# Designing a minibinder against a RelE-family toxin

Our target was the RelE-family toxin component of a toxin-antitoxin system.

Target sequence: MERKILAYGKHYETFMKTLSDKERNKIRKALLLFSREDKIPHHYIKYIRDSVFEFRVNFSNNEFRIFFIYDGKDIIVLFNGFKKKTKITPQNEIEKAIRLKNEYKKEKYGTI

Starting binder: EEIRELFSKFGVDLDGVKFSSSEDKSIFVRFVAMNIRSRREEYPGPSSDEDIAQLMRYLKKNYPSIYEEIERELQ

However plausible they look, the structures and binding effects here were all predicted, not measured.

## 1. S20R

We began in a binder loop with S20R, which left predicted binding about the same. The serine had hydrogen-bonded to the target's D50 through both backbone and side chain. Arginine, despite its complementary charge, only grazed D50, and the binder's D24 lost its salt bridge to the target's K101. The starting design remained the parent sequence, our best so far.

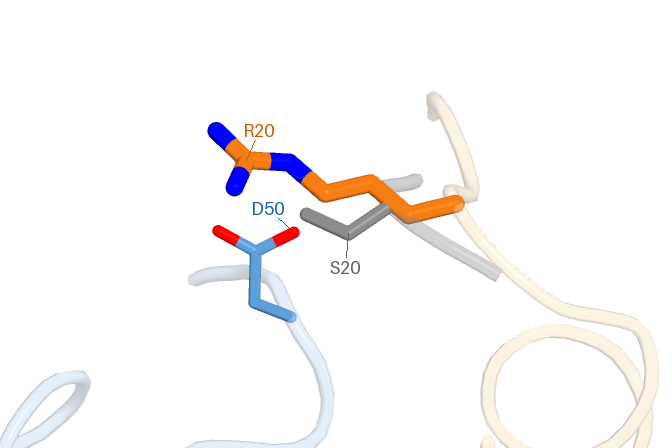
S20R beside the target's D50, with the old side chain gray, the new one orange and target residues blue. Throughout, dashed lines are the polar contacts of just the one model drawn; a bond that most other predictions lack is treated as absent in the text.

## 2. F19P

Next door, F19P was predicted to improve binding. The phenylalanine had only brushed the target's Y47 and D50, and proline made no lasting contact. Elsewhere, the binder's S8 gained a hydrogen bond to the target's K46, while its D13 gained a salt bridge to K46 and packing against I48. The binder's S20 lost its backbone bond to D50, and its D24 lost the bridge to K101.

Proline restricts the backbone, so it may have helped by shaping the loop. This candidate became the parent sequence.

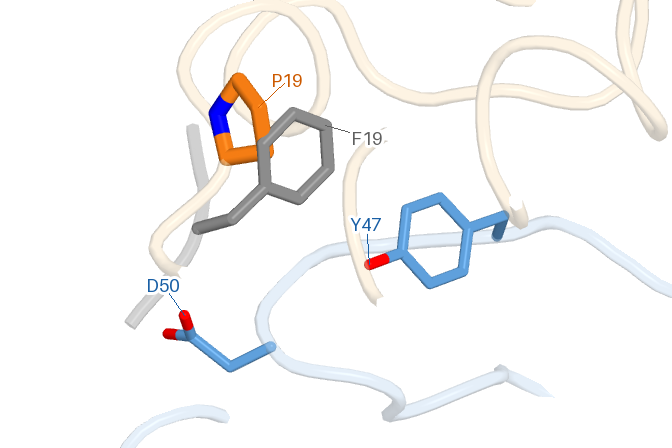
F19P with the target's Y47 and D50.

## 3. D13M+D24V

The pair D13M+D24V severely impaired predicted binding. In the binder's loop, D13 had engaged the target's K46, Y47 and I48. In its second helix, D24 had hydrogen-bonded to the side chain and backbone of the target's S51. With both acids turned hydrophobic, the binder could not be placed reliably, and we could blame neither replacement alone.

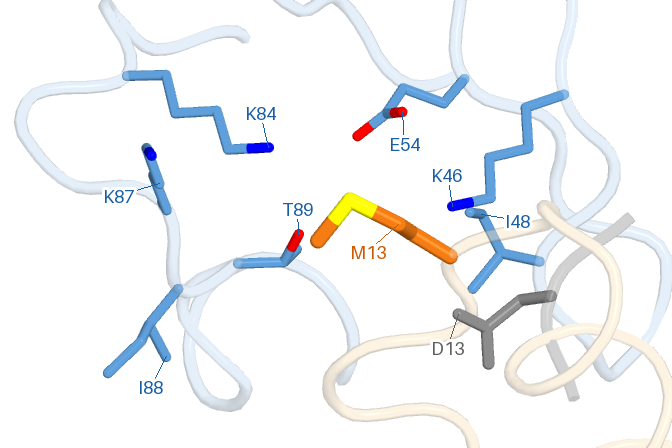
D13M laid onto the parent's pose, with the target's K46, I48, E54, K84, K87, I88 and T89.

## 4. D15A+F28Y

D15A+F28Y was predicted to impair binding greatly, leaving no dependable complex. The binder's loop residue D15 had only skimmed the target's I48 and R49, whereas F28, in the second helix, had rested against the target's Y47. An added hydroxyl might fit poorly at that aromatic contact, but the two replacements were not separated.

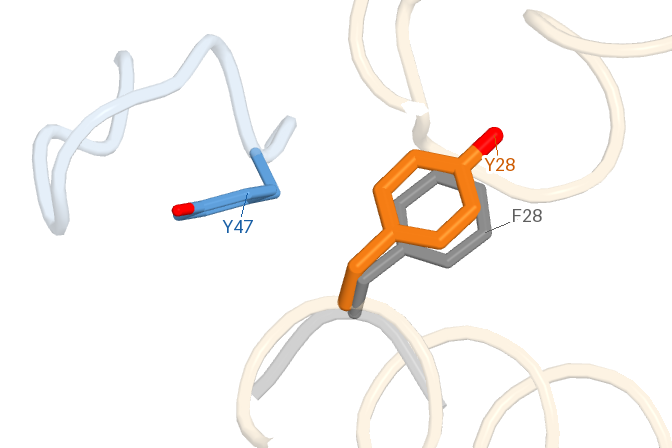
F28Y next to the target's Y47.

## 5. D15S+D24R

With D15S+D24R, modelled binding was badly impaired. You might have expected arginine to help, since the binder's D24 sat close to another negative charge, the target's D50. Yet no convincing bound arrangement emerged. Perhaps the long side chain could not reproduce the bonds to the target's S51, although D15S complicated that reading.

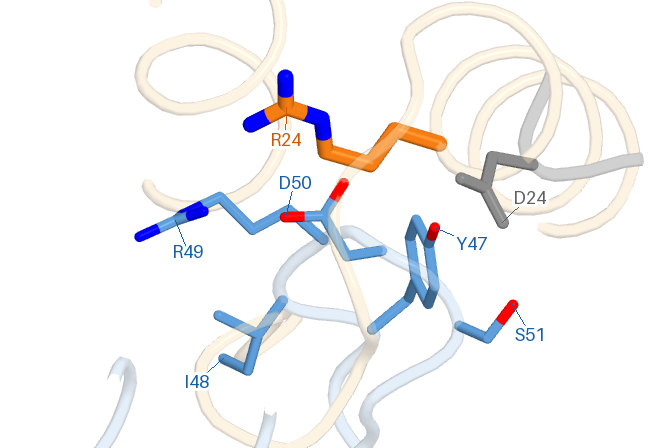
D24R superimposed on the parent's pose, with the target's Y47, I48, R49, D50 and S51.

## 6. F31L

A single replacement in the second helix, F31L, sharply impaired predicted binding. The phenylalanine had lain across the target's I45, Y47 and F53, a hydrophobic patch on its strands. With leucine, the binder's position became uncertain. Leucine is hydrophobic too, so the ring's breadth and flat shape probably mattered.

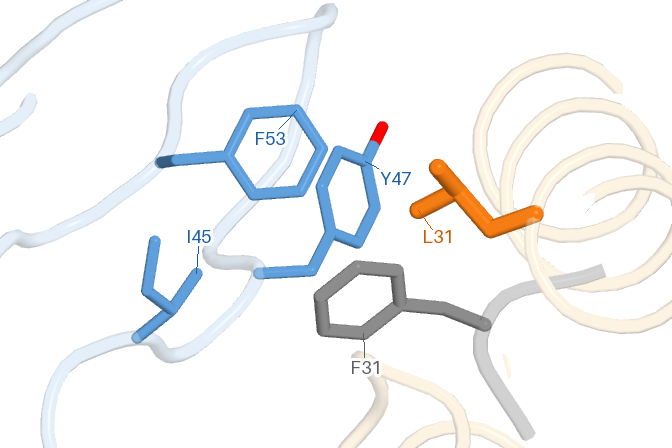
F31L with the target's I45, Y47 and F53.

## 7. I27K

One helical turn earlier, I27K was predicted to impair binding severely. Isoleucine had nestled against the target's Y47, S51 and F53, and the lysine candidate found no clear docking position. A likely reason was the cost of burying a charge against a largely aromatic surface.

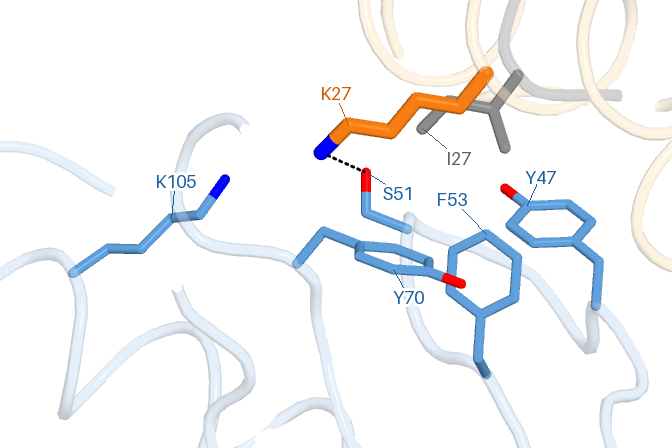
I27K with the target's Y47, S51, F53, Y70 and K105.

## 8. D24L

D24L changed position 24 on its own, and computed binding was heavily impaired. Leucine is close to aspartate in shape, but its side chain cannot hydrogen-bond to the target's S51. No reliable complex formed in the prediction, suggesting that polar bonding here outweighed any repulsion from the target's D50.

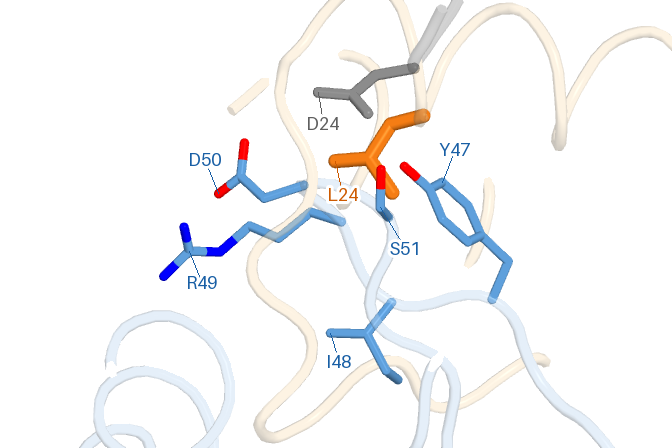
D24L laid onto the parent's pose, with the target's Y47, I48, R49, D50 and S51.

## 9. D24E

What about a longer acid? D24E impaired predicted binding, though less drastically than leucine. Glutamate stayed against the target's D50 and reached K101 for a salt bridge, but gave up the bonds to S51. The binder's D13, S20 and I27 also lost interactions with the target's K46, D50 and Y47, respectively. Length apparently mattered as well as charge.

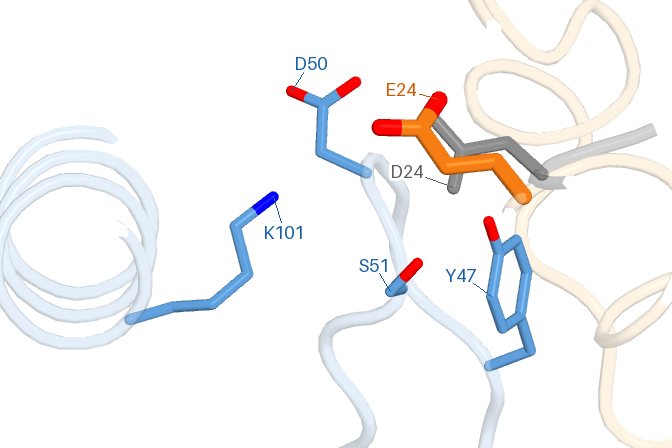
D24E among the target's Y47, D50, S51 and K101.

## 10. G16A+I27V

G16A+I27V, a loop and a helix replacement together, was predicted to impair binding. The new alanine leaned on the target's Y47, while the shorter valine lost Y47 but kept S51 and F53. The binder's S8 and D13 both lost their bonds to the target's K46, and D13 lost its backbone bond to Y47. Either replacement could have shifted the loop.

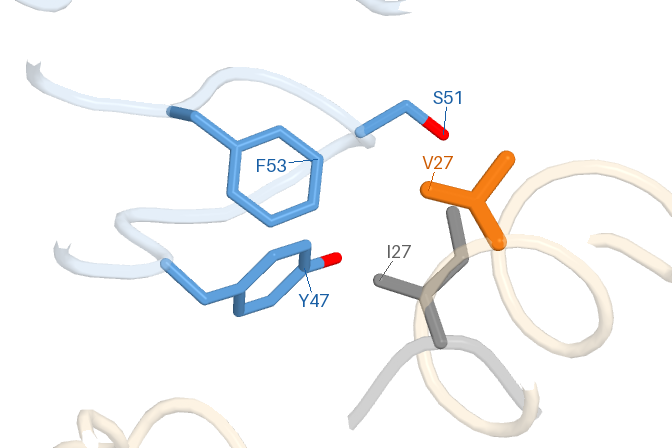
I27V with the target's Y47, S51 and F53.

## 11. A33F

Predicted binding was greatly impaired by A33F, in the second helix. The alanine had made no consistent contact with the target, so contacts did not explain why the complex became uncertain. The bulky ring may have disturbed the binder's own fold.

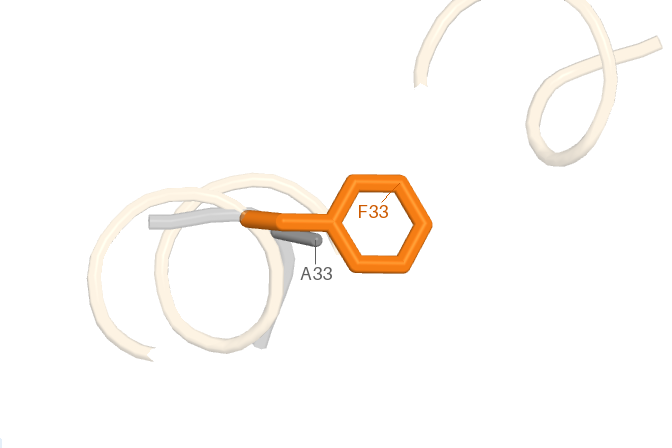
A33F laid onto the parent's pose, with no target residue near enough to draw.

## 12. D24T

D24T offered a small polar side chain, and it strongly impaired modelled binding. Where aspartate had bonded to the target's S51, the threonine candidate gave no trustworthy interface to inspect. A hydroxyl seemed a poor substitute for the carboxylate, and threonine's branching is also unfavorable in helices.

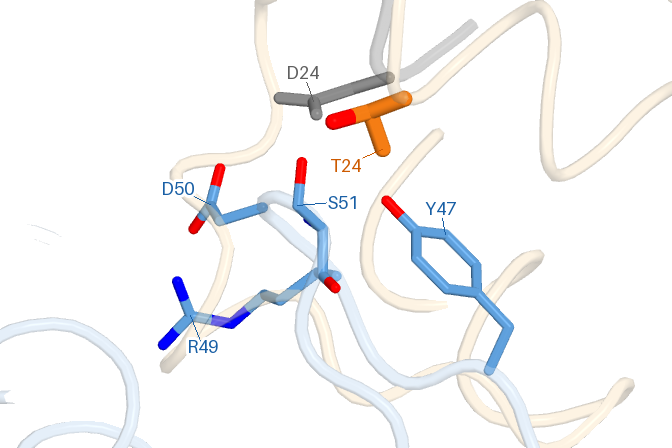
D24T superimposed on the parent's pose, with the target's Y47, R49, D50 and S51.

## 13. F28W

Enlarging a ring with F28W was predicted to impair binding severely. Phenylalanine had sat against the target's Y47, and with tryptophan the binder had no well-defined placement. Together with the earlier tyrosine-containing candidate, this suggested little tolerance for extra bulk or polarity here.

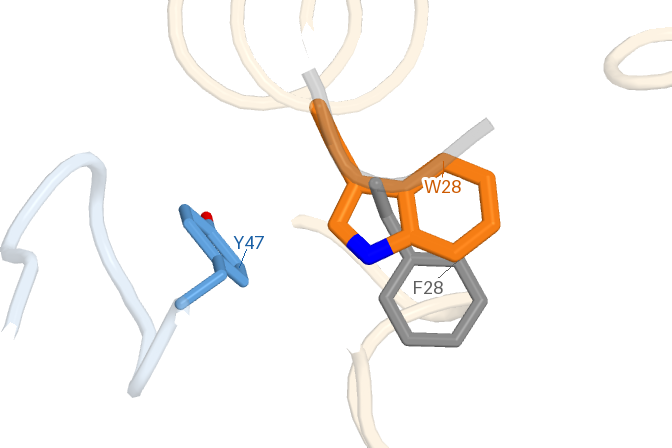
F28W beside the target's Y47.

## 14. K9N+D24H

K9N+D24H brought a large impairment in predicted binding, with no settled complex. K9, in the binder's first helix, had made only glancing contact with the target's H42, whereas D24 had bonded to the target's S51. The single replacements at position 24 made histidine the likelier cause, without clearing K9N.

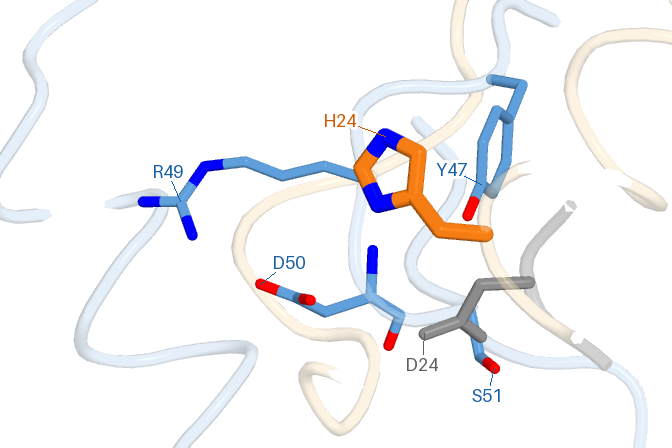
D24H laid onto the parent's pose, with the target's Y47, R49, D50 and S51.

## 15. V12A

Back in the loop, V12A impaired computed binding. Valine and alanine both touched the target's K46 and Y47 only lightly, so local contacts explained little. Farther away, the binder's D24 traded its bonds to the target's S51 for bonds to Y47 and the backbone of D50. Trimming the valine may have changed how the binder sat.

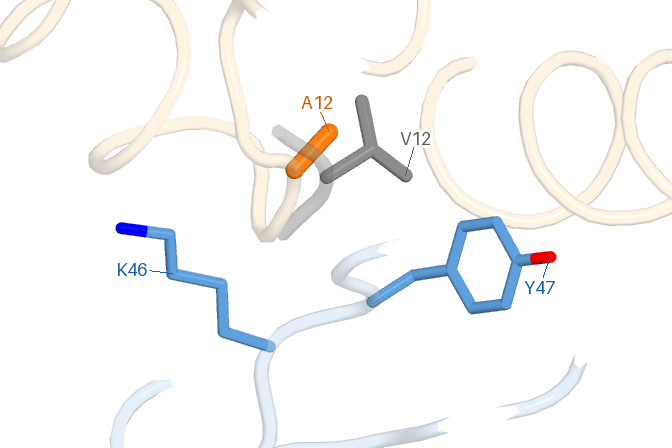
V12A with the target's K46 and Y47.

## 16. G11N

One position earlier, G11N was predicted to improve binding. Glycine had offered just a backbone-to-backbone hydrogen bond with the target's Y47. Asparagine kept it, settled against the target's H42, and hydrogen-bonded to the H42 backbone and to R56.

The amide, which can both donate and accept hydrogen bonds, apparently more than repaid the loss of the salt bridge between the binder's D13 and the target's K46. G11N joined F19P in the parent sequence.

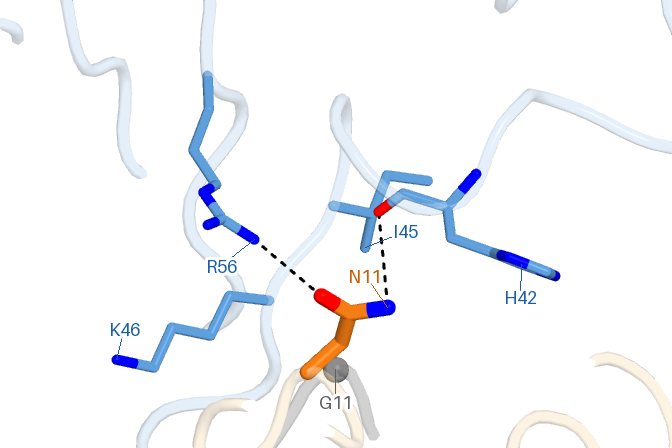
G11N with the target's H42, I45, K46 and R56.

## 17. N11G+D15S

N11G+D15S impaired predicted binding relative to that new parent. Restoring glycine removed the contacts with the target's H42 and R56, while serine exchanged D15's packing against the target's R49 for a bond to the I48 backbone. The binder's D24 again left the target's S51.

Notice that this candidate differed from candidate 5 only in having aspartate at position 24, yet it had a defined interface. That pointed to D24R as the earlier problem.

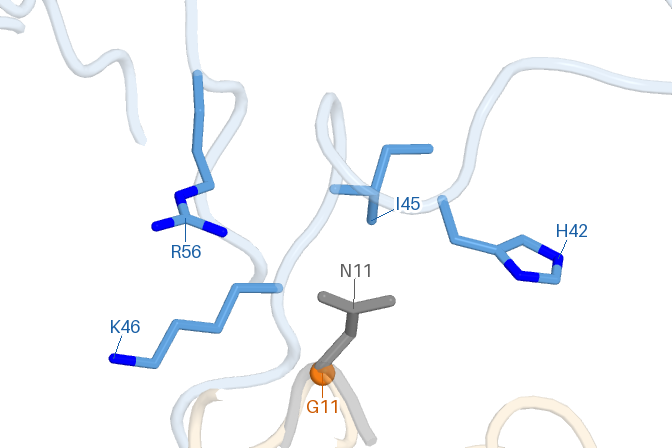
N11G with the target's H42, I45, K46 and R56.

## 18. D15E+F31V

For D15E+F31V, the prediction was impaired binding. Glutamate lost the contact with the target's R49, and valine lost I45 and scarcely reached Y47 and F53. The binder's D24 also slipped from the target's S51. This fitted a preference for a large ring at position 31, though two residues had changed. The penalty was milder than for F31L, possibly because N11 now helped hold the binder.

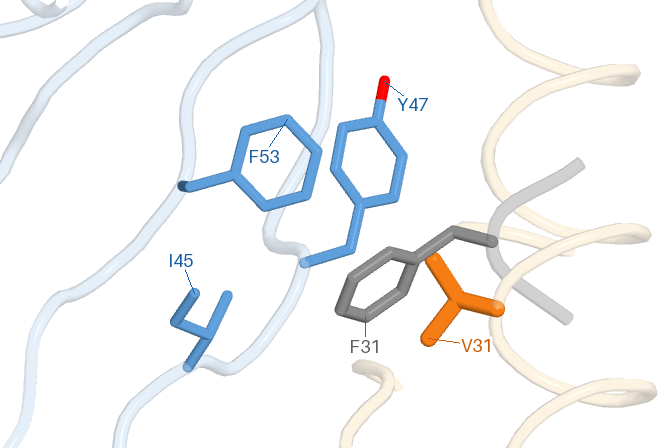
F31V with the target's I45, Y47 and F53.

## 19. D13N+N35Q

D13N+N35Q, in the loop and second helix, improved predicted binding. N13 kept the backbone bond to the target's Y47 and the packing against I48, while Q35, like N35, only grazed the target's H42. The binder's V12 now pressed against Y47, and its D24 regained the salt bridge to the target's K101.

Meanwhile, the binder's N11, D24 and I27 lost interactions with the target's R56, S51 backbone and Y47, respectively. These exchanges did not clearly explain the gain, and neither replacement could take sole credit. Both were kept.

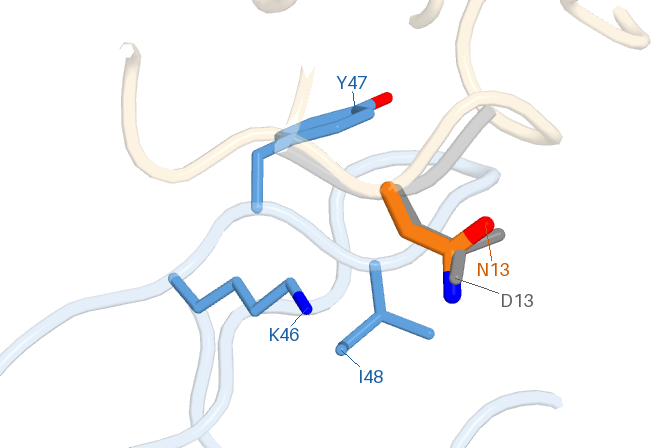
D13N with the target's K46, Y47 and I48.

## What this target wanted from a binder

The best design carried G11N+D13N+F19P+N35Q. It was predicted to bind far better than the starting design, with a confidently modelled interface.

Final binder: EEIRELFSKFNVNLDGVKPSSSEDKSIFVRFVAMQIRSRREEYPGPSSDEDIAQLMRYLKKNYPSIYEEIERELQ

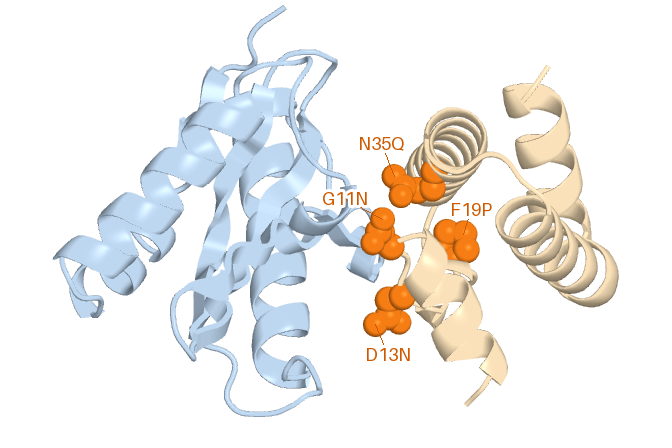
The whole final complex, with the target pale blue, the binder pale orange and side chains that differ from the start as orange spheres.

So what did the predictions favor? First, a hydrophobic helix face: the binder's I27, F28 and F31 together covered the target's I45, Y47 and F53. Isoleucine and the two phenylalanines were never bettered.

Second, a short acid at binder position 24, hydrogen-bonded to the target's S51 and within reach of K101, even with D50 close by. Around it, the binder's S20 bonded to the target's D50, and its E23 paired with K105.

Third, a loop running along the target's strand, with backbone bonds from binder positions 11 and 13 to Y47. Asparagine at 11 added contact with the target's H42, valine was preferred to alanine at 12, position 13 needed no charge, and proline at 19 helped without a steady contact of its own.

As for what to avoid, the predictions argued against replacing the binder's D24, putting lysine at 27, enlarging the ring at 28, shrinking the side chain at 31, or adding a bulky ring at 33, even though that position lay outside the interface.